Mutations in a minibinder against PxpA

The target was the bacterial 5-oxoprolinase subunit PxpA.

Target sequence: MEAKIDINCDLGEGIGIDAELMPYLGSCNIACGGHFGDKSSMSETIVLAKKHNVKIGAHPSFPDKENFGRRVIEISNSDLHQSLYQQLSEFKQICEEQNAKMHHIKLHGALYNLAACDAEIAALALDVFAQIQPDVKIYVPYNSAIALLADDYFPVVYEAFADRSYNADLSLVNRSHENAVITDKKTAFEQVSSILKTNKVKTIDGQQVTIYAETFCVHGDQPNALEILKYLHQCL

Starting binder: MTEKERRQHEIYQEIRRELKRFQREKGLTFREQIAQYAELYNEMKRLLSLSVEEFERRLYAKYRELVARYQ

Modelled complex:
């Protein structure tokens, strides 16, 4: 039995090809002003997603445009909480003004990774999510701290990455590693298929590790993003 | 998953359910609930290297500590 699969992508991040990517997506994660974006970019991206019937999610981050939210920054819990609340409140308000539903939340970059392994950061993020939209779907990695804490409170959607290599502990291989990003469309398809059909992913050191996923991310800023998305759309 | 890991997971899940029941009965706020959940999770992770018996004893001790804050 073949199930319809969701492919998601981070959008509203200034890469210039969002419109080209949208036809191949089931959902998108729109930058909320923390790592990139402003009201104009959020509004434009939401309008574009509506045109293509793409489910709309918030993509909040550490408030760090300089590093594109990809580094853990020195910030108090109170300030991080306030930043996330502001990002999500603004995004949700724009969705309401555009008559669009905020379908999910997916954290960005270093914050996504930190919440996966740091239960205090996970709890901080979940507290904000509860204040913004109770019962909102959250995209989280399988077997993560945030997934386990959230499971009794939020609809958890497990996410895997079509275009990133995995370590044995299900963390993503560091972007500095030459094999961190999968740019070959057939290789990306094989990884998605393996996860869907066997609930296993082949790690960079050759192990087969259990993983569950309901949505798969392709990063729009890699050189072959469009080709990968077209191939996944055609073959899945 | 080893038998040890499976049993530790089952113990963690049972204690987690007990904590949830307590939280509901005491009417804790969401913030209070998730903070206790985070403490329990962190304790569980710290204890994984121990025997199943010691894991269970210490994780229940953490549970009793969390509950005692509200009595």
């Amino acid at each position: 039995m073949e199930a319809k699969i969701d492919i998601n992508c981070d959008l509203g991040e200034g890469i210039g090809i969002d419109a080209e990517l949208m036809p191949y997506l089931g959902s998108c994660n729109i930058a909320c002003g923390g790592h990139f974006g402003d009201k104009s970019s959020m509004s434009e991206t939401i309008v574009l997603a509506k045109k293509h019937n793409v489910k709309i999610g918030a993509h909040p981050s550490f408030p760090d445009k300089e590093n594109f939210g990809r580094r853990v920054i020195e910030i108090s819990n109170s300030d991080l909480h306030q930043s996330l609340y502001q990002q999500l409140s603004e995004f949700k308000q724009i969705c309401e003004e555009q008559n669009a539903k905020m379908h999910h939340i997916k954290l960005h970059g270093a914050l996504y990774n930190l919440a996966a392994c740091d239960a205090e950061i996970a709890a901080l993020a979940l507290d904000v999510f509860a204040q913004i939209q109770p019962d909102v779907k959250i995209y989280v990695p399988y077997n993560s701290a945030i997934a386990l804490l959230a499971d009794d409170y939020f609809p958890v959607v497990y996410e895997a990455f079509a275009d990133r290599s995995y370590n044995a502990d299900l963390s993503l291989v560091n972007r500095s590693h030459e094999n961190a990003v999968i740019t070959d469309k057939k290789t990306a398809f094989e990884q998605v298929s393996s996860i869907l059909k066997t609930n296993k992913v082949k790690t960079i050191d050759g192990q087969q590790v259990t993983i569950y996923a309901e949505t798969f991310c392709v990063h729009g800023d890699q050189p072959n993003a469009l080709e990968i998305l077209k191939y996944l759309h055609q073959c899945l | 998953m080893t038998e040890k890991e499976r049993r530790q997971h089952e113990i963690y899940q049972e204690i987690r359910r007990e904590l949830k029941r307590f939280q509901r009965e005491k009417g804790l706020t969401f913030r209070e609930q998730i903070a206790q959940y985070a403490e329990l999770y962190n304790e569980m992770k710290r204890l994984l290297s121990l025997s199943v018996e010691e894991f269970e004893r210490r994780l229940y001790a953490k549970y009793r500590e969390l509950v005692a804050r509200y009595q």

All structures and binding effects described here were computed, and none was measured.

1. The mutant R16->K + R31->Y + Y41->W was predicted to bind far worse than the starting design, which remained the baseline. In binder helix 1, K16 kept arginine's salt bridge to target D152 but lost its hydrogen bond to the L148 backbone. In helix 2, Y31 touched target D127 without the former charge pairing, and W41 lost tyrosine's contact with target L148.

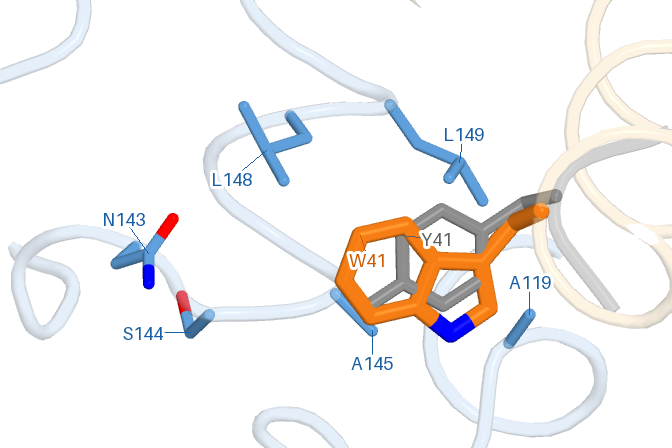
Y41->W near target A119, A145, L148 and L149, with the old side chain gray, the new one orange and target residues blue. Dashes in these pictures mark polar contacts in a single prediction; the text follows the consensus of the predictions, so the two can differ.

2. A38->V + Y41->V, both in helix 2, was expected to enhance affinity and became the baseline. Alanine had touched only target A119, whereas V38 also reached E120 and L149. V41 kept just L148 from tyrosine's nonpolar patch. Fuller packing at 38 may have offset that loss, though the mutations were not tested separately.

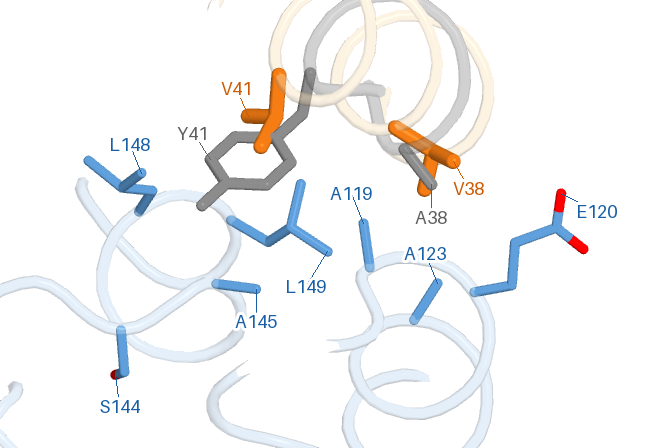
Y41->V and A38->V beside target A119, E120, A145, L148 and L149.

3. R16->K + Y37->R + V38->A left predicted binding about the same, so the baseline stood. K16 gave up hydrogen bonds to the target backbone, while R37 in helix 2 added a salt bridge to target D152 and a hydrogen bond to Y153. A38 retained valine's partners. The polar gains and losses may have cancelled.

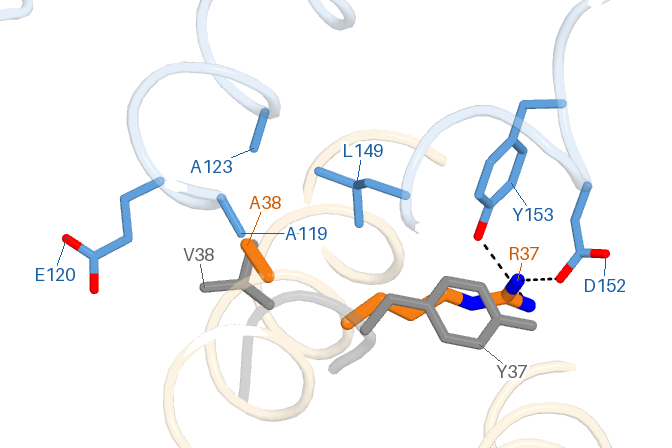
V38->A and Y37->R near target A119, L149, D152 and Y153.

4. Q23->M + Y37->Q + V41->Y came out ahead in the prediction and was carried forward. The restored Y41 covered target A119 and A145 as well as L148, a plausible benefit of a broad ring on a nonpolar surface. Q37 gave up tyrosine's packing against target Y153, which position 23 only grazed before and after. In helix 1, binder R17 gained a salt bridge to target D152.

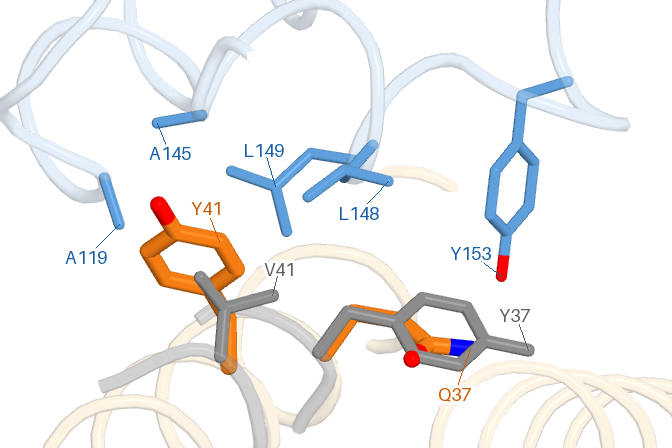
V41->Y and Y37->Q with target A119, A145, L148 and Y153.

5. I34->L + V38->F + N42->E, all in helix 2, was predicted to diminish binding and was dropped. L34 kept target A123 but exchanged L149 and Y153 for L126. F38 also lost L149, and position 42 remained marginal. The β-branched isoleucine and valine may have fitted around target L149 better than their replacements.

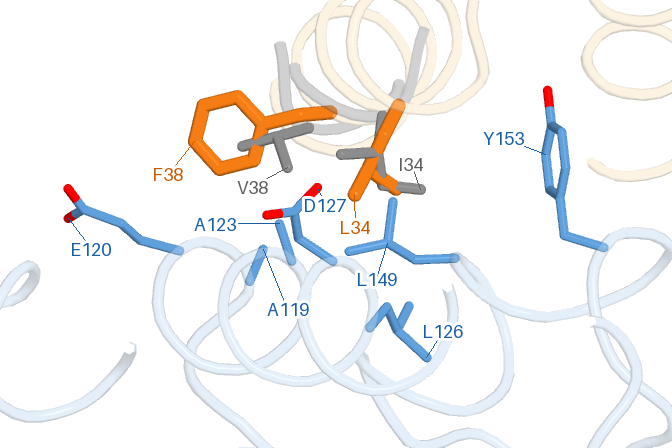
I34->L and V38->F near target A119, A123, L126, L149 and Y153.

6. With F30->M + R31->M + Y41->R, the binder was predicted to bind far worse, and the baseline was kept. In helix 2, M30 lost phenylalanine's contacts with target L126 and D127, M31 could not pair charges with D127, and R41 touched only A145. Replacing both rings with flexible chains probably left the nonpolar surface poorly covered.

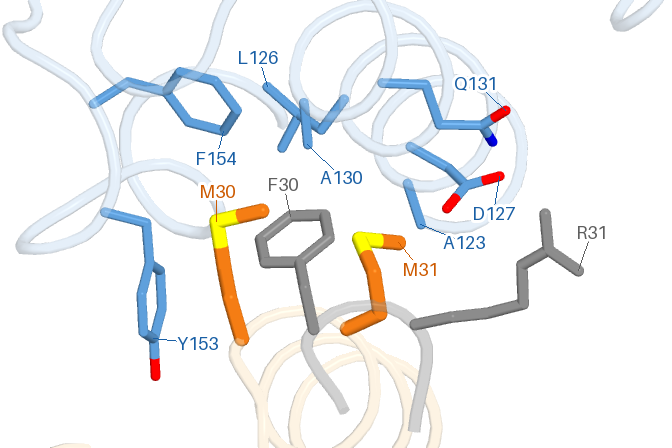
F30->M and R31->M facing target L126, D127, A130, Y153 and F154.

7. H9->M + R16->K + R24->E, all in helix 1, was predicted to boost binding and became the baseline. M9 settled against target L148, which histidine had only brushed. K16 kept the salt bridges to target D151 and D152, while its backbone partner switched from D151 to L148. Binder Q13 gained a hydrogen bond to D151, and position 24 stayed off the target. Nonpolar packing by methionine was one likely contributor.

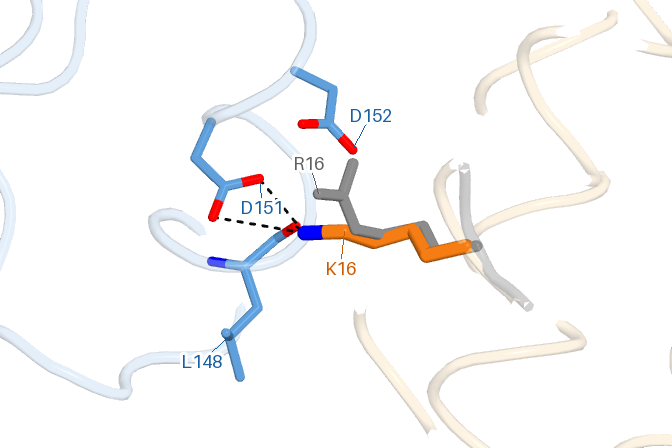
R16->K beside target L148, D151 and D152.

8. M9->E + K16->R + M23->Q came out behind in the prediction and was discarded. E9 lost methionine's contact with target L148, consistent with a carboxylate being a poor partner for leucine. R16 still paired with target D151 and D152, and position 23 still only skimmed Y153, making position 9 the leading suspect.

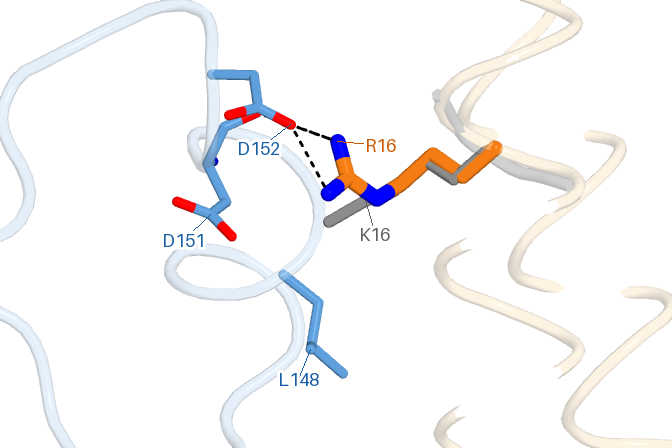
K16->R next to target L148, D151 and D152.

9. M1->S + Q13->R made no clear difference to predicted affinity, and the baseline stayed. The binder's N-terminus lost a backbone hydrogen bond to target T210, and R13 in helix 1 lost glutamine's bond to D151. Binder M9 also slipped off target L148. The contacts did not explain why these losses were tolerated.

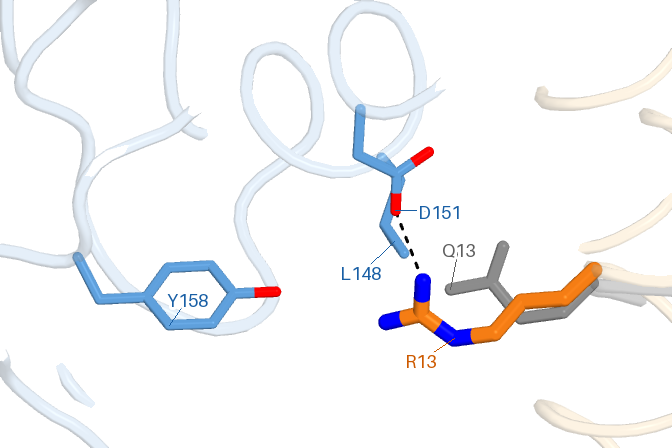
Q13->R near target L148 and D151.

10. Q13->E + K16->N + R31->Y was expected to reduce affinity sharply and was set aside. E13 lost the hydrogen bond to target D151, the short, neutral N16 lost lysine's salt bridges to D151 and D152, and Y31 lost arginine's to D127. Every mutation made the binder less positive opposite a target aspartate, which probably explained the drop.

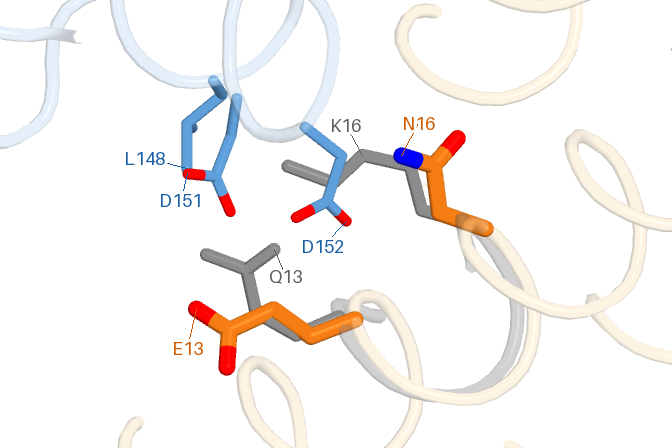
K16->N and Q13->E facing target L148, D151 and D152.

11. The prediction put K16->L + K20->R behind the baseline, so neither mutation was kept. In helix 1, R20 traded lysine's hydrogen bond to the target D152 backbone for bonds to the L148, L149 and D151 backbone, and formed a salt bridge with D152. That apparently did not compensate for L16 losing lysine's polar contacts and binder R17 losing its salt bridge.

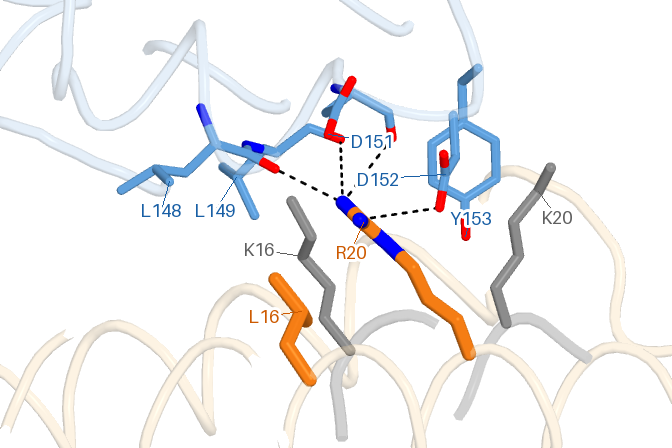
K20->R and K16->L with target L148, L149, D151, D152 and Y153.

12. M9->E + Q33->R + V38->A was predicted to bind worse, leaving the baseline in place. E9 again lost target L148. In helix 2, R33 lost glutamine's hydrogen bond and packing with target Y153, and A38 reached only A119. Binder K16 and R17 also lost their salt bridges to D152. Since A38 had been tolerated in mutant 3, it could not simply be blamed.

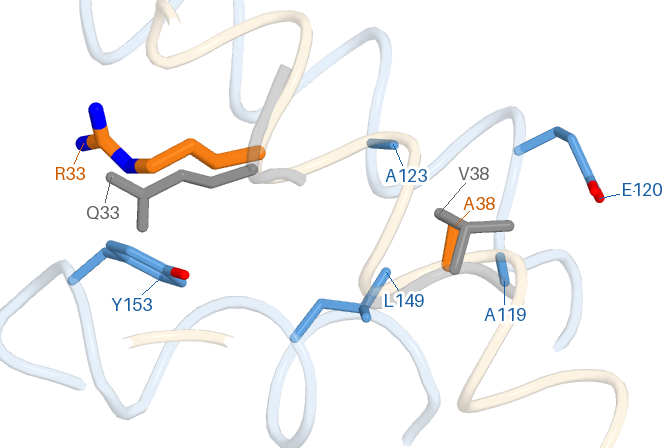
V38->A and Q33->R near target A119, E120, L149 and Y153.

13. K16->Y + R17->A + Q33->A was predicted to diminish binding greatly and was not retained. Y16 offered target D152 a hydrogen bond in place of lysine's salt bridges, A17 lost contact with D152, and A33 was too short to bond with Y153. Removing neighboring positive charges together with the Q33 bond may have cost too much, even though binder K20 now paired with D152.

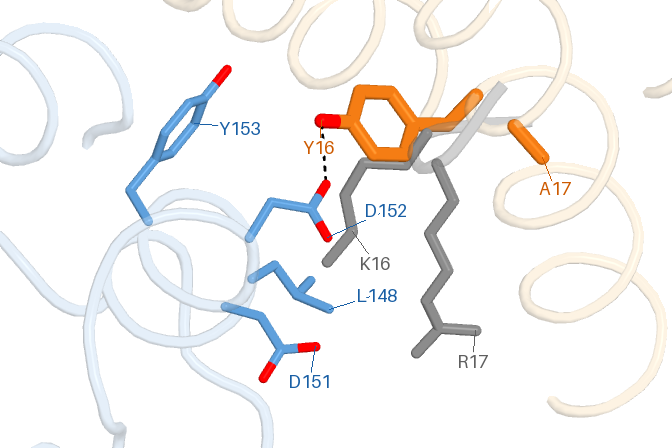
K16->Y and R17->A beside target D151, D152 and Y153.

14. K16->Y + R31->K + Q37->M came out level in the prediction, and the baseline held. This time Y16 lay against target L149, D151, D152 and Y153 and hydrogen-bonded to the backbone, while M37 gained packing on Y153. These contacts may have replaced the lost salt bridges. K31 stayed positive and touched target D127 without a salt bridge, suggesting that this pairing was dispensable here.

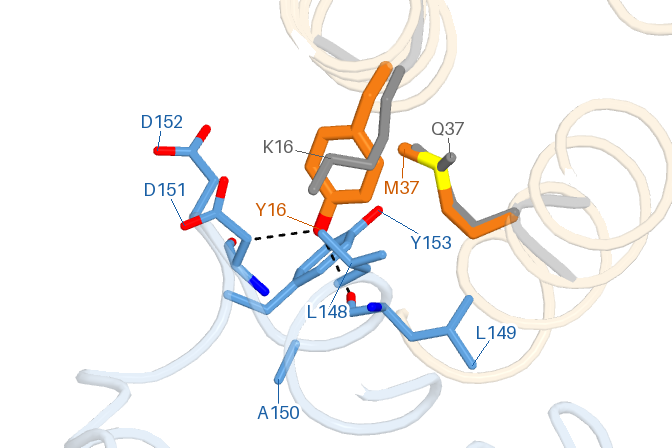
K16->Y and Q37->M with target L149, D151, D152 and Y153.

15. Predicted affinity was essentially unchanged by Q13->T + K16->R, and neither was adopted. T13 lost the hydrogen bond to target D151, but R16 preserved lysine's salt bridges and its bond to the L148 backbone. Either basic residue seemed to serve at 16, strengthening the suspicion against E9 in mutant 8.

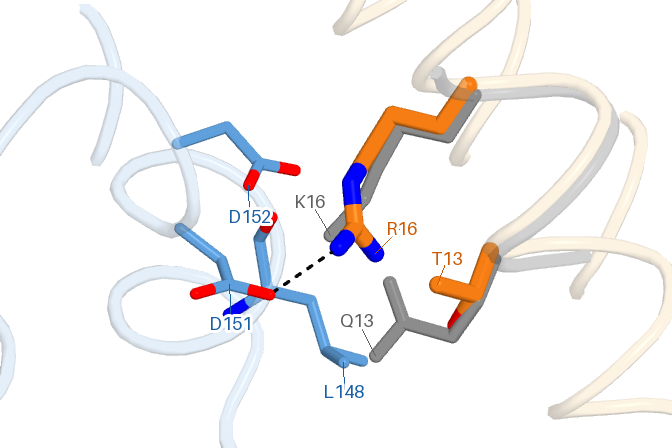
K16->R and Q13->T near target L148, D151 and D152.

16. K16->W + I34->F + V38->K fell far behind in the prediction and was dropped. W16 rested on target L149 and Y153 but lost lysine's salt bridges. F34 added L126 to isoleucine's partners, and K38 paired with target E120 while leaving A119 and L149. Lost charge at 16 and a charge introduced beside the nonpolar patch may have outweighed the new contacts.

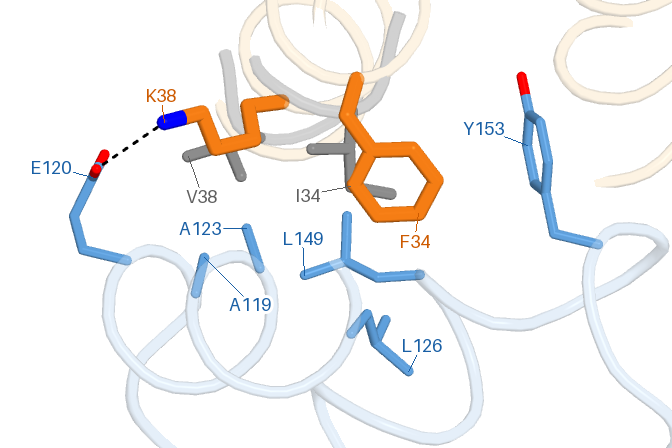
I34->F and V38->K facing target A119, E120, A123, L126, L149 and Y153.

The best design overall was mutant 7, predicted to bind far better than the start, with a confidently modelled interface. It carried H9->M + R16->K + Q23->M + R24->E + Y37->Q + A38->V, with Y41 restored.

Final binder: MTEKERRQMEIYQEIKRELKRFMEEKGLTFREQIAQQVELYNEMKRLLSLSVEEFERRLYAKYRELVARYQ

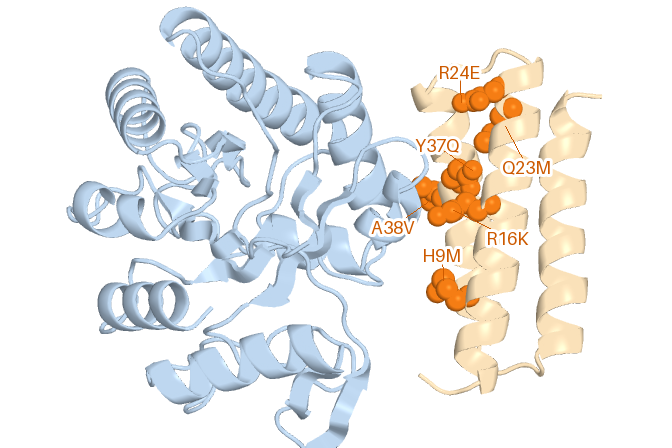
The final complex, with the target pale blue, the binder pale orange and side chains that differ from the start as orange spheres.

Because mutations always came in groups, the preferences at single positions were inferred. On helix 2, the predictions favored nonpolar coverage: F30 against target L126, A130, Y153 and F154, I34 against A123, L149 and Y153, V38 against A119 and L149, and Y41 against A119, A145 and L148. They also favored Q33 bonding to target Y153 and a basic residue at 31 near D127. Position 37 accepted varied side chains.

On helix 1, the predictions favored methionine at 9 beside target L148, and basic residues at 16, 17 and 20 facing D151 and D152. Lysine or arginine suited 16, and tyrosine was tolerated in one combination, where it packed extensively. They disfavored mutants with glutamate at 9, an uncharged residue at 31, phenylalanine or lysine at 38, or tryptophan or arginine at 41, and most of those that removed positive charge opposite the target's aspartates.